Scientist: How does a small helical protein cover a surface where hydrophobic patches lie among charged side chains and exposed backbone? Burying a polar group costs it its water, so it needs a new partner. Our target is a Tetratrico peptide repeat group 5 domain-containing protein from Actinomycetes.

Target sequence: MTTVDEAVERGWANADPDDPEPTVEHFRALLAEHPDDVVALFEYAGSLDYAGHEAEAAPAYERAFAAGLDGDRLRQGLIQYGSTLRNLGRHDEAIAALERADREFPGHDSVRAFLALALTSAGRAPEAVALLLALAVDRVPSPDLQRYQRALRGYAAELTTTPNTD

Starting minibinder, 76 residues: MDYRRVFAAYRRLMERRGPDDPEAALYQALLSLGDAEDASEETKRSILEILEEIARDGGGAASRAFLRELEEAREE

In silico complex, binder last:
Amino acid sequence: MTTVDEAVERGWANADPDDPEPTVEHFRALLAEHPDDVVALFEYAGSLDYAGHEAEAAPAYERAFAAGLDGDRLRQGLIQYGSTLRNLGRHDEAIAALERADREFPGHDSVRAFLALALTSAGRAPEAVALLLALAVDRVPSPDLQRYQRALRGYAAELTTTPNTD
Amino acid sequence: MDYRRVFAAYRRLMERRGPDDPEAALYQALLSLGDAEDASEETKRSILEILEEIARDGGGAASRAFLRELEEAREE
């Protein structure tokens, strides 16, 4: 575990959702000590998001991506960035970030869930419902869902091919 | 694992966010699948896996609170 990793763990262990500004300052200071560290960039962006500073968080995530964020942190960063963009009303950008997460990290329940939220916020509810139907059929081993999975997948496909977004 | 205890703890956290929070609504829908009277152990496990991944990747205040509750329940 690196010195940055230890500071990240400490920062979140002390976080208080009712008083988030000390957490933002912790990660601002960490980034100041390690200005090119991609993990420090990512966690600073996450602390801004945690504190509800979405307008500031969005460009901070973008800097983490440009600095080479990869692996699980990139997946998490794209999800958090997408959620931040959704809260800012930047819906097409939110969907694009989550679609990138789906392409680069296929098969994650989290990606589908947050993409469905972004689609809903963008007024594209049929696509969100199709995603959530597929998630339920794929992941929930209910005998009733399994019994009807062909029909449910068919309904999901119809939702994404029915013209209703003109 | 005591899925009912964990689901009840997470439900309480989501109820504190209020009824109009879209993220809380998503989590409550998933919890309802796990809390169904006829839900198998396999279904409960799958719902918990989905909720944990959503919380781990989402990074928000409620998500982090849930992960702390889940970790504490697993240490029993």
């Amino acid at each position: 575990m690196t010195t940055v990793d230890e500071a990240v763990e400490r920062g979140w262990a002390n976080a208080d959702p009712d008083d988030p500004e000390p957490t933002v300052e912790h990660f601002r200071a960490l980034l100041a000590e390690h200005p090119d560290d991609v993990v420090a960039l990512f966690e600073y962006a996450g602390s801004l998001d945690y504190a509800g500073h979405e307008a500031e968080a969005a460009p901070a995530y973008e800097r983490a991506f440009a600095a080479g964020l990869d692996g699980d942190r990139l997946r998490q960063g794209l999800i958090q960035y997408g959620s931040t963009l959704r809260n800012l009303g930047r819906h097409d950008e939110a969907i694009a970030a989550l679609e990138r997460a789906d392409r680069e990290f296929p098969g994650h329940d989290s990606v589908r869930a947050f993409l469905a939220l972004a689609l809903t916020s963008a007024g594209r509810a049929p696509e969100a419902v199709a995603l959530l139907l597929a998630l339920a059929v794929d992941r929930v081993p209910s005998p009733d869902l399994q019994r009807y999975q062909r029909a449910l997948r068919g309904y999901a496909a119809e939702l994404t091919t029915t013209p209703n977004t003109d | 694992m005591d899925y009912r205890r964990v689901f009840a703890a997470y439900r309480r956290l989501m109820e504190r966010r209020g009824p109009d929070d879209p993220e809380a609504a998503l989590y409550q829908a998933l919890l309802s699948l796990g809390d169904a009277e006829d839900a198998s152990e396999e279904t409960k496990r799958s719902i918990l896996e989905i909720l944990e991944e959503i919380a781990r990747d989402g990074g928000g205040a409620a998500s982090r609170a849930f992960l702390r509750e889940l970790e504490e329940a697993r240490e029993e």

Colleague: Every structure here, and every gain, loss or neutral effect, is a computational estimate rather than a measurement. The binder starts with helix 3 across the site, reaching from target P141 to R75, while helix 2 meets target L117 and helix 4 meets target W12 and Y50.

Scientist: What do the binder mutations L26I and I47V do?

Colleague: L26, on helix 2, rests against target A113 and L117, and I47, on helix 3, against target V140. The modelled interface improves, making this variant the running best. I26 trades target A113 for L132, and V47 has no lasting contact. Binder L33 now meets target V140 and binder A61 reaches target P17, though binder R68 loses its hydrogen bond to target W12. Repacking may explain the gain, but neither mutation is isolated.

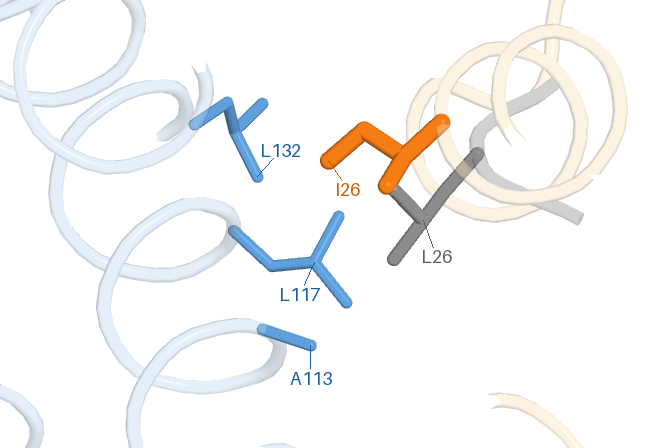
L26I beside target A113, L117 and L132, with the old side chain gray, the new one orange and target residues blue. Here and below, any dashes link polar atoms that lie close in one sampled model; the text counts only contacts that most of the models share.

Scientist: And E53R with D57Y, on helix 3?

Colleague: E53 hydrogen-bonds to target S110 and the backbone of D109 and S110. D57 forms a salt bridge with target R75 and hydrogen-bonds to Q76 and S110. The variant ranks far lower and has no reliable placement. Probably a long cation and a bulky ring cannot reproduce the carboxylates' bonds.

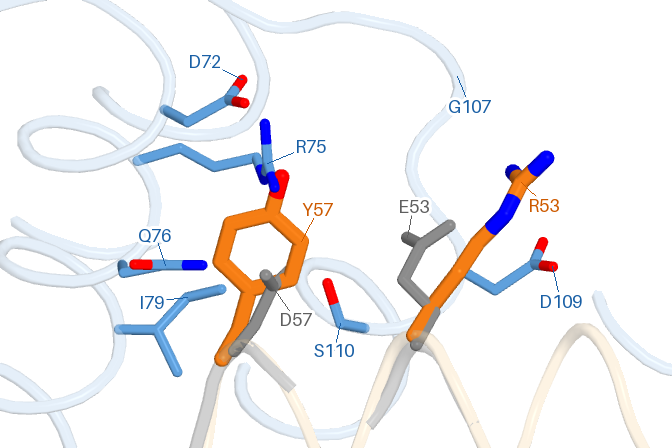
E53R and D57Y, overlaid on the earlier pose, near target R75, Q76, D109 and S110.

Scientist: What about A25R with I26L, on helix 2?

Colleague: A25 has no regular partner, while I26 touches target L117 and L132. This variant ranks higher, and both mutations carry forward. The restored leucine regains target A113 and keeps the other two, although binder A61 leaves target P17. Leucine's shape may fit better, but R25 could contribute without any persistent contact.

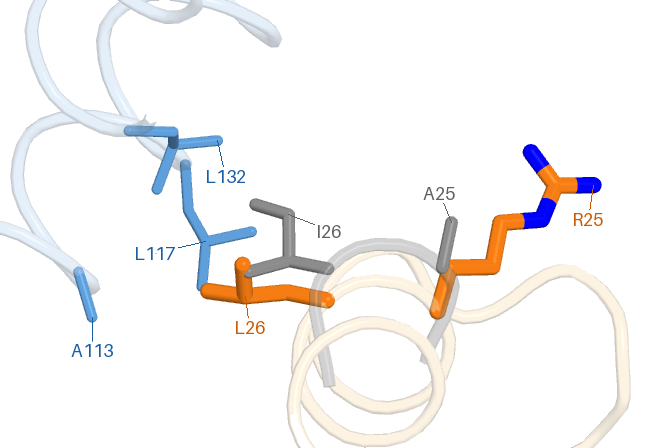
I26L and A25R, with target A113, L117 and L132.

Scientist: How do Y27W and I50K fare?

Colleague: Y27, on helix 2, has no consistent contact, and I50, on helix 3, lies against target D109 and R139. The modelled interface deteriorates sharply. W27 finds no partner. K50 forms a salt bridge with D109, but binder E49 loses its own with R139, and binder E23 and E42 lose packing on target F114 and P141. A positive charge so near R139 may cost more than it earns.

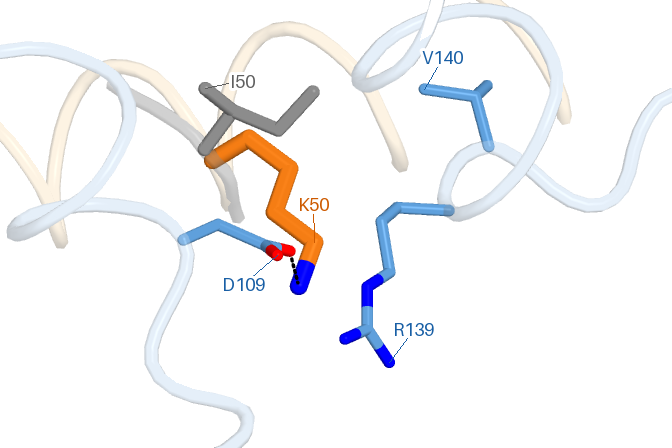
I50K beside target D109, R139 and V140.

Scientist: Suppose S46Y accompanies D57Y.

Colleague: S46, on helix 3, hydrogen-bonds to the backbone of target R139 and touches P141, while D57 holds target R75, Q76 and S110. By the model, this variant is far less likely to bind, and no dependable pose emerges. Either ring could crowd a close polar contact.

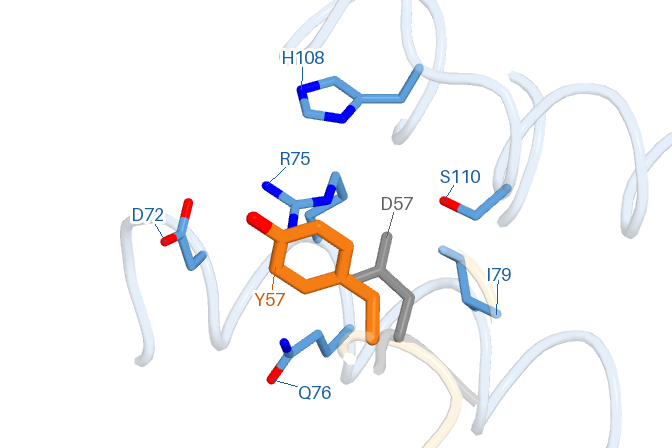
D57Y, overlaid on the earlier pose, near target R75, Q76, I79 and S110.

Scientist: What happens with P22R and E23A, on helix 2?

Colleague: P22 grazes target L117, and E23 lies against F114 and L117. The variant ranks lower. R22 only brushes target T120, and A23 hardly reaches L117. The shorter side chain may leave that patch less covered, and losing proline could alter the start of the helix.

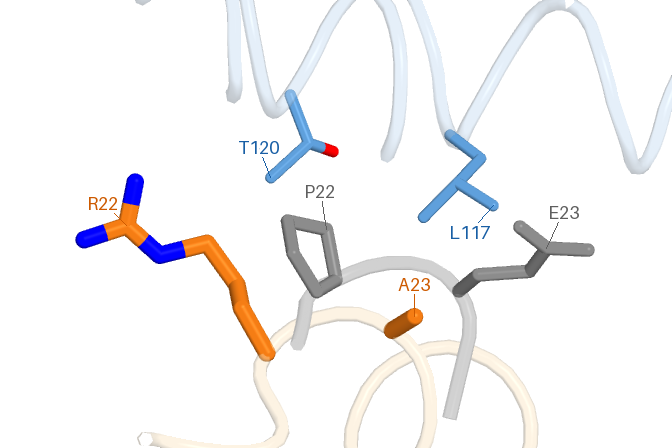
P22R and E23A near target L117 and T120, with the old binder overlaid on the new pose.

Scientist: And R25E with S46R?

Colleague: R25 has no stable contact, whereas S46 bonds to the backbone of target R139. The modelled interface deteriorates. E25 stays unengaged. R46 still touches target P141 but replaces the hydrogen bond with a like charge near R139. Binder V47 gains target V140, yet binder E49 loses its salt bridge and binder E53 loses target H108. Repulsion between the arginines is a plausible cause.

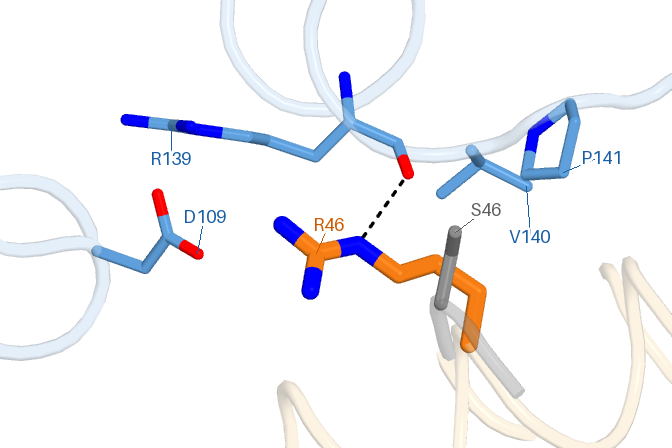
S46R beside target R139, V140 and P141.

Scientist: What about E23T and L33F, both on helix 2?

Colleague: E23 covers target F114 and L117, and L33 now only skims target V140. The ranking is essentially unchanged, so the running best stays. F33 settles against target A136, V140 and L145, but T23 scarcely reaches target R86 and L117, and binder E53 loses its hydrogen bond to target H108. The gains and losses may cancel.

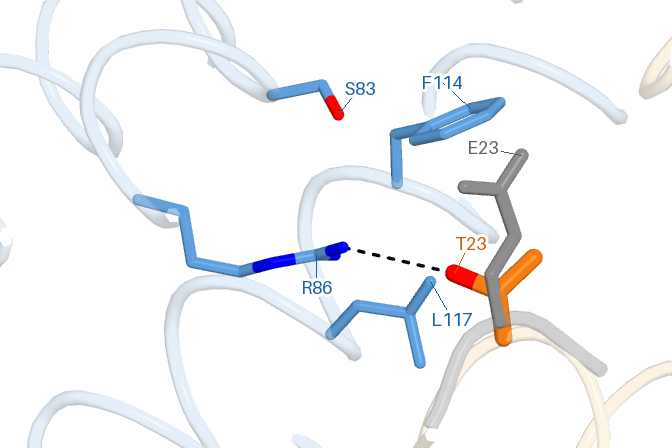
E23T near target S83, R86, F114 and L117.

Scientist: How about L26Y with G58N?

Colleague: L26 sits against target A113, L117 and L132, while G58, on helix 3, lightly touches target Q80 and F114. This variant ranks much lower, with no trustworthy arrangement of the complex. Both mutations add bulk where room may be short.

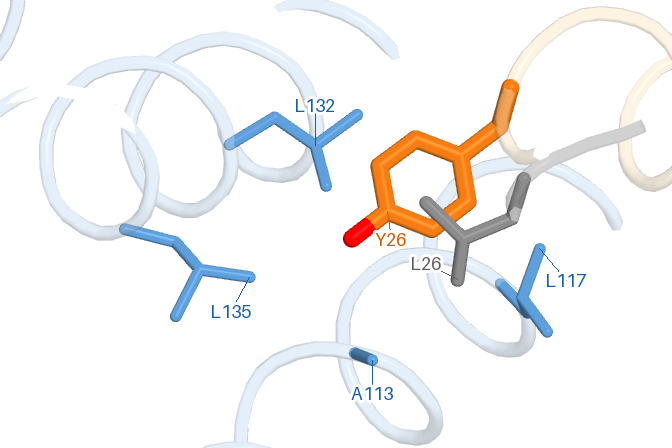
L26Y beside target A113, L117, L132 and L135.

Scientist: What do K44M and S63D do?

Colleague: Neither K44, on helix 3, nor S63, on helix 4, consistently touches the target. The modelled interface improves, and both mutations join the running best. The new residues also lack partners, while binder V47 gains target V140 and binder E23 leaves target F114. These contacts don't clearly explain the gain.

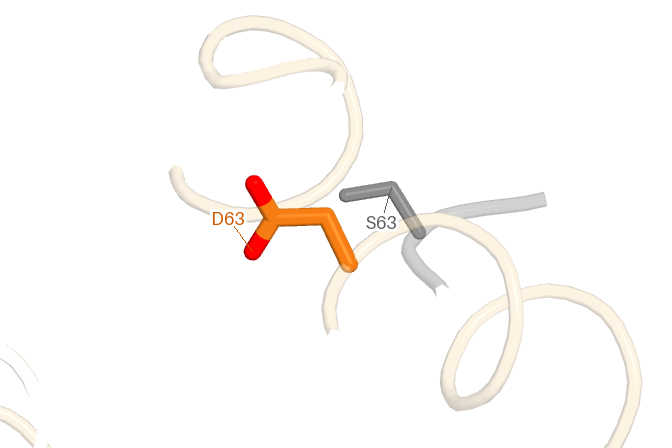
S63D, with no target residue close enough to draw.

Scientist: And E23N with E42I?

Colleague: In the running best, E23 hydrogen-bonds to target S83, forms a salt bridge with R86 and touches L117. E42, on helix 3, leans on target P141. The model makes binding far less likely and cannot place the binder with confidence. Asparagine lacks glutamate's charge and reach, and branched isoleucine may fit poorly, so either could be responsible.

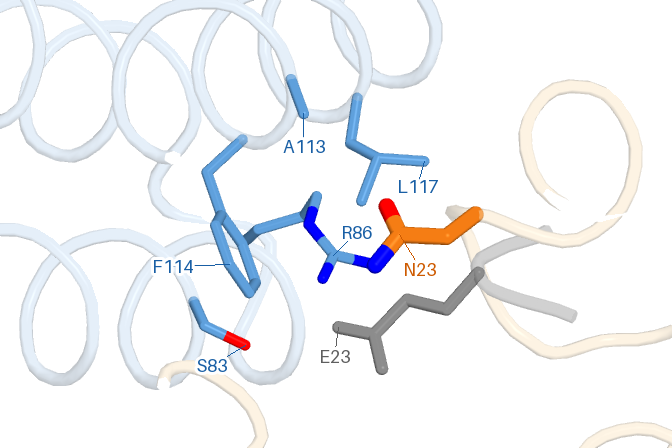
E23N, overlaid on the earlier pose, near target S83, R86 and L117.

Scientist: What follows from G59I and A62P?

Colleague: G59, in the loop before helix 4, grazes target Y50 and Q80. A62, within that helix, has no regular contact. The variant falls far down the ranking, and its pose is uncertain. The turn may need glycine's flexibility, or proline may distort the helix at this position.

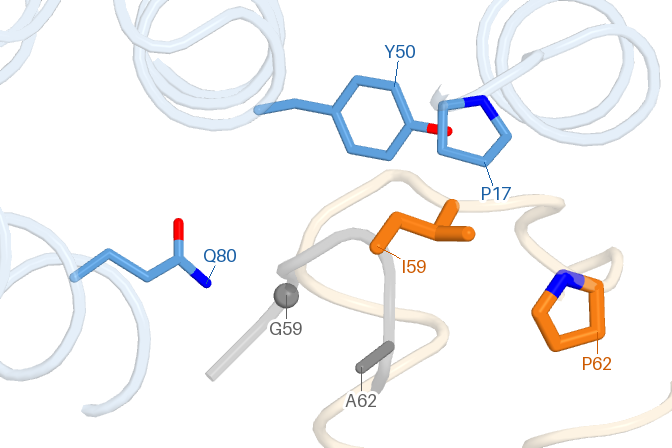
G59I and A62P, overlaid on the earlier pose, near target P17, Y50 and Q80.

Scientist: And L26Q with A61P?

Colleague: L26 contacts target A113, L117 and L132, and A61, early in helix 4, contacts target Y50. This variant is more likely to bind, by the model, and becomes the running best. Q26 still lies against L117 and L132 and adds hydrogen bonds to the backbone of A113 and L117. P61 touches target P17 as well as Y50. Binder Y27 gains target A113, while binder E23 loses its salt bridge with target R86. Glutamine seems to combine packing with polar bonding, and proline often suits a helix's start, but their contributions can't be separated.

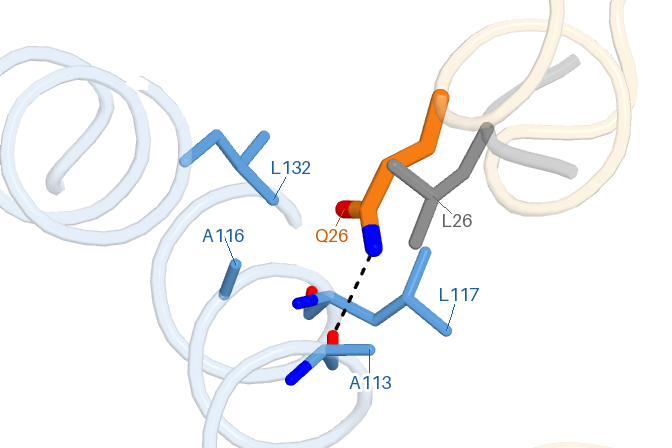
L26Q beside target A113, A116, L117 and L132.

Scientist: What about E42Q and D57Q?

Colleague: E42 rests on target P141, and D57 still bonds to target R75, Q76 and S110. The variant ranks far lower and lacks a convincing pose. Both mutations remove a negative charge. Losing the R75 salt bridge is a likely cause, consistent with both D57Y variants, though D57 never changes alone.

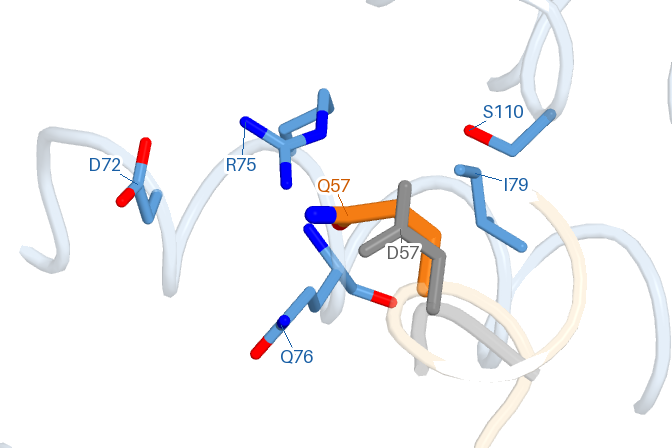
D57Q, overlaid on the earlier pose, near target R75, Q76 and S110.

Scientist: And Q26L with E53L?

Colleague: Q26 bonds to the backbone of target A113 and L117, and E53 to target H108, D109 and S110. The modelled interface deteriorates severely, leaving no reliable pose. Leucine at 26 is compatible with earlier designs, so suspicion falls on E53L, whose side chain cannot hydrogen-bond.

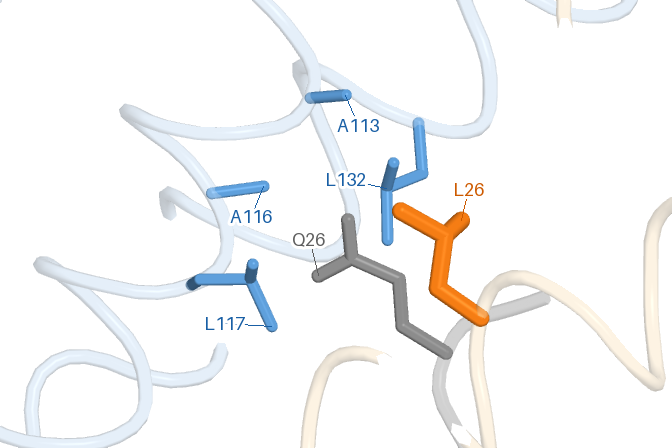
Q26L, overlaid on the earlier pose, near target A113, L117 and L132.

Scientist: Which design is best overall?

Colleague: The one carrying A25R, L26Q, K44M, I47V, A61P and S63D. It ranks far higher than the start, and its interface is predicted with confidence.

Final sequence: MDYRRVFAAYRRLMERRGPDDPEARQYQALLSLGDAEDASEETMRSVLEILEEIARDGGGPADRAFLRELEEAREE

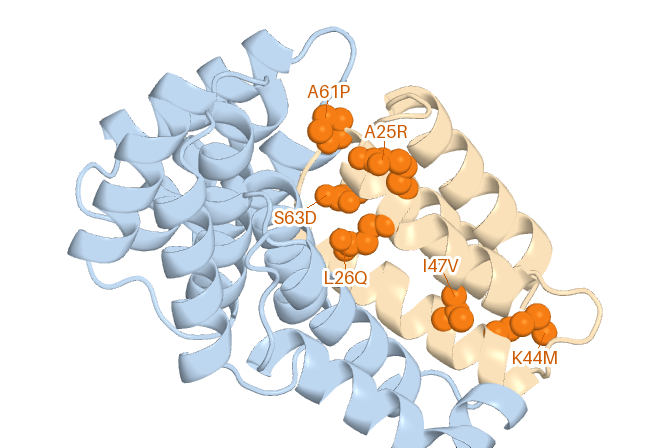
The final complex, with the target pale blue, the binder pale orange and side chains that differ from the start as orange spheres.

Scientist: So what does this target want from a binder?

Colleague: The predictions favor carboxylates at binder positions 53 and 57, bonding around target S110 and R75, even though E53 lies near the acidic target D109. Along the same helix, they favor a small hydrogen-bonding S46, an acidic E49 and a hydrophobic I50 around target R139, with binder E42 on target P141 and binder I54 over target A113 and F114.

On the flanks, they favor glutamate at 23, glutamine or leucine at 26 against target L117 and L132, and a compact residue such as proline at 61 against target Y50. Binder R64 and R68 hold target W12.

They disfavor variants that remove the central acids, put positive charge beside target R139, add aromatic bulk at 26, 46 or 57, or stiffen 59 and 62 together. Because the mutations come in pairs, each single-position preference remains an inference.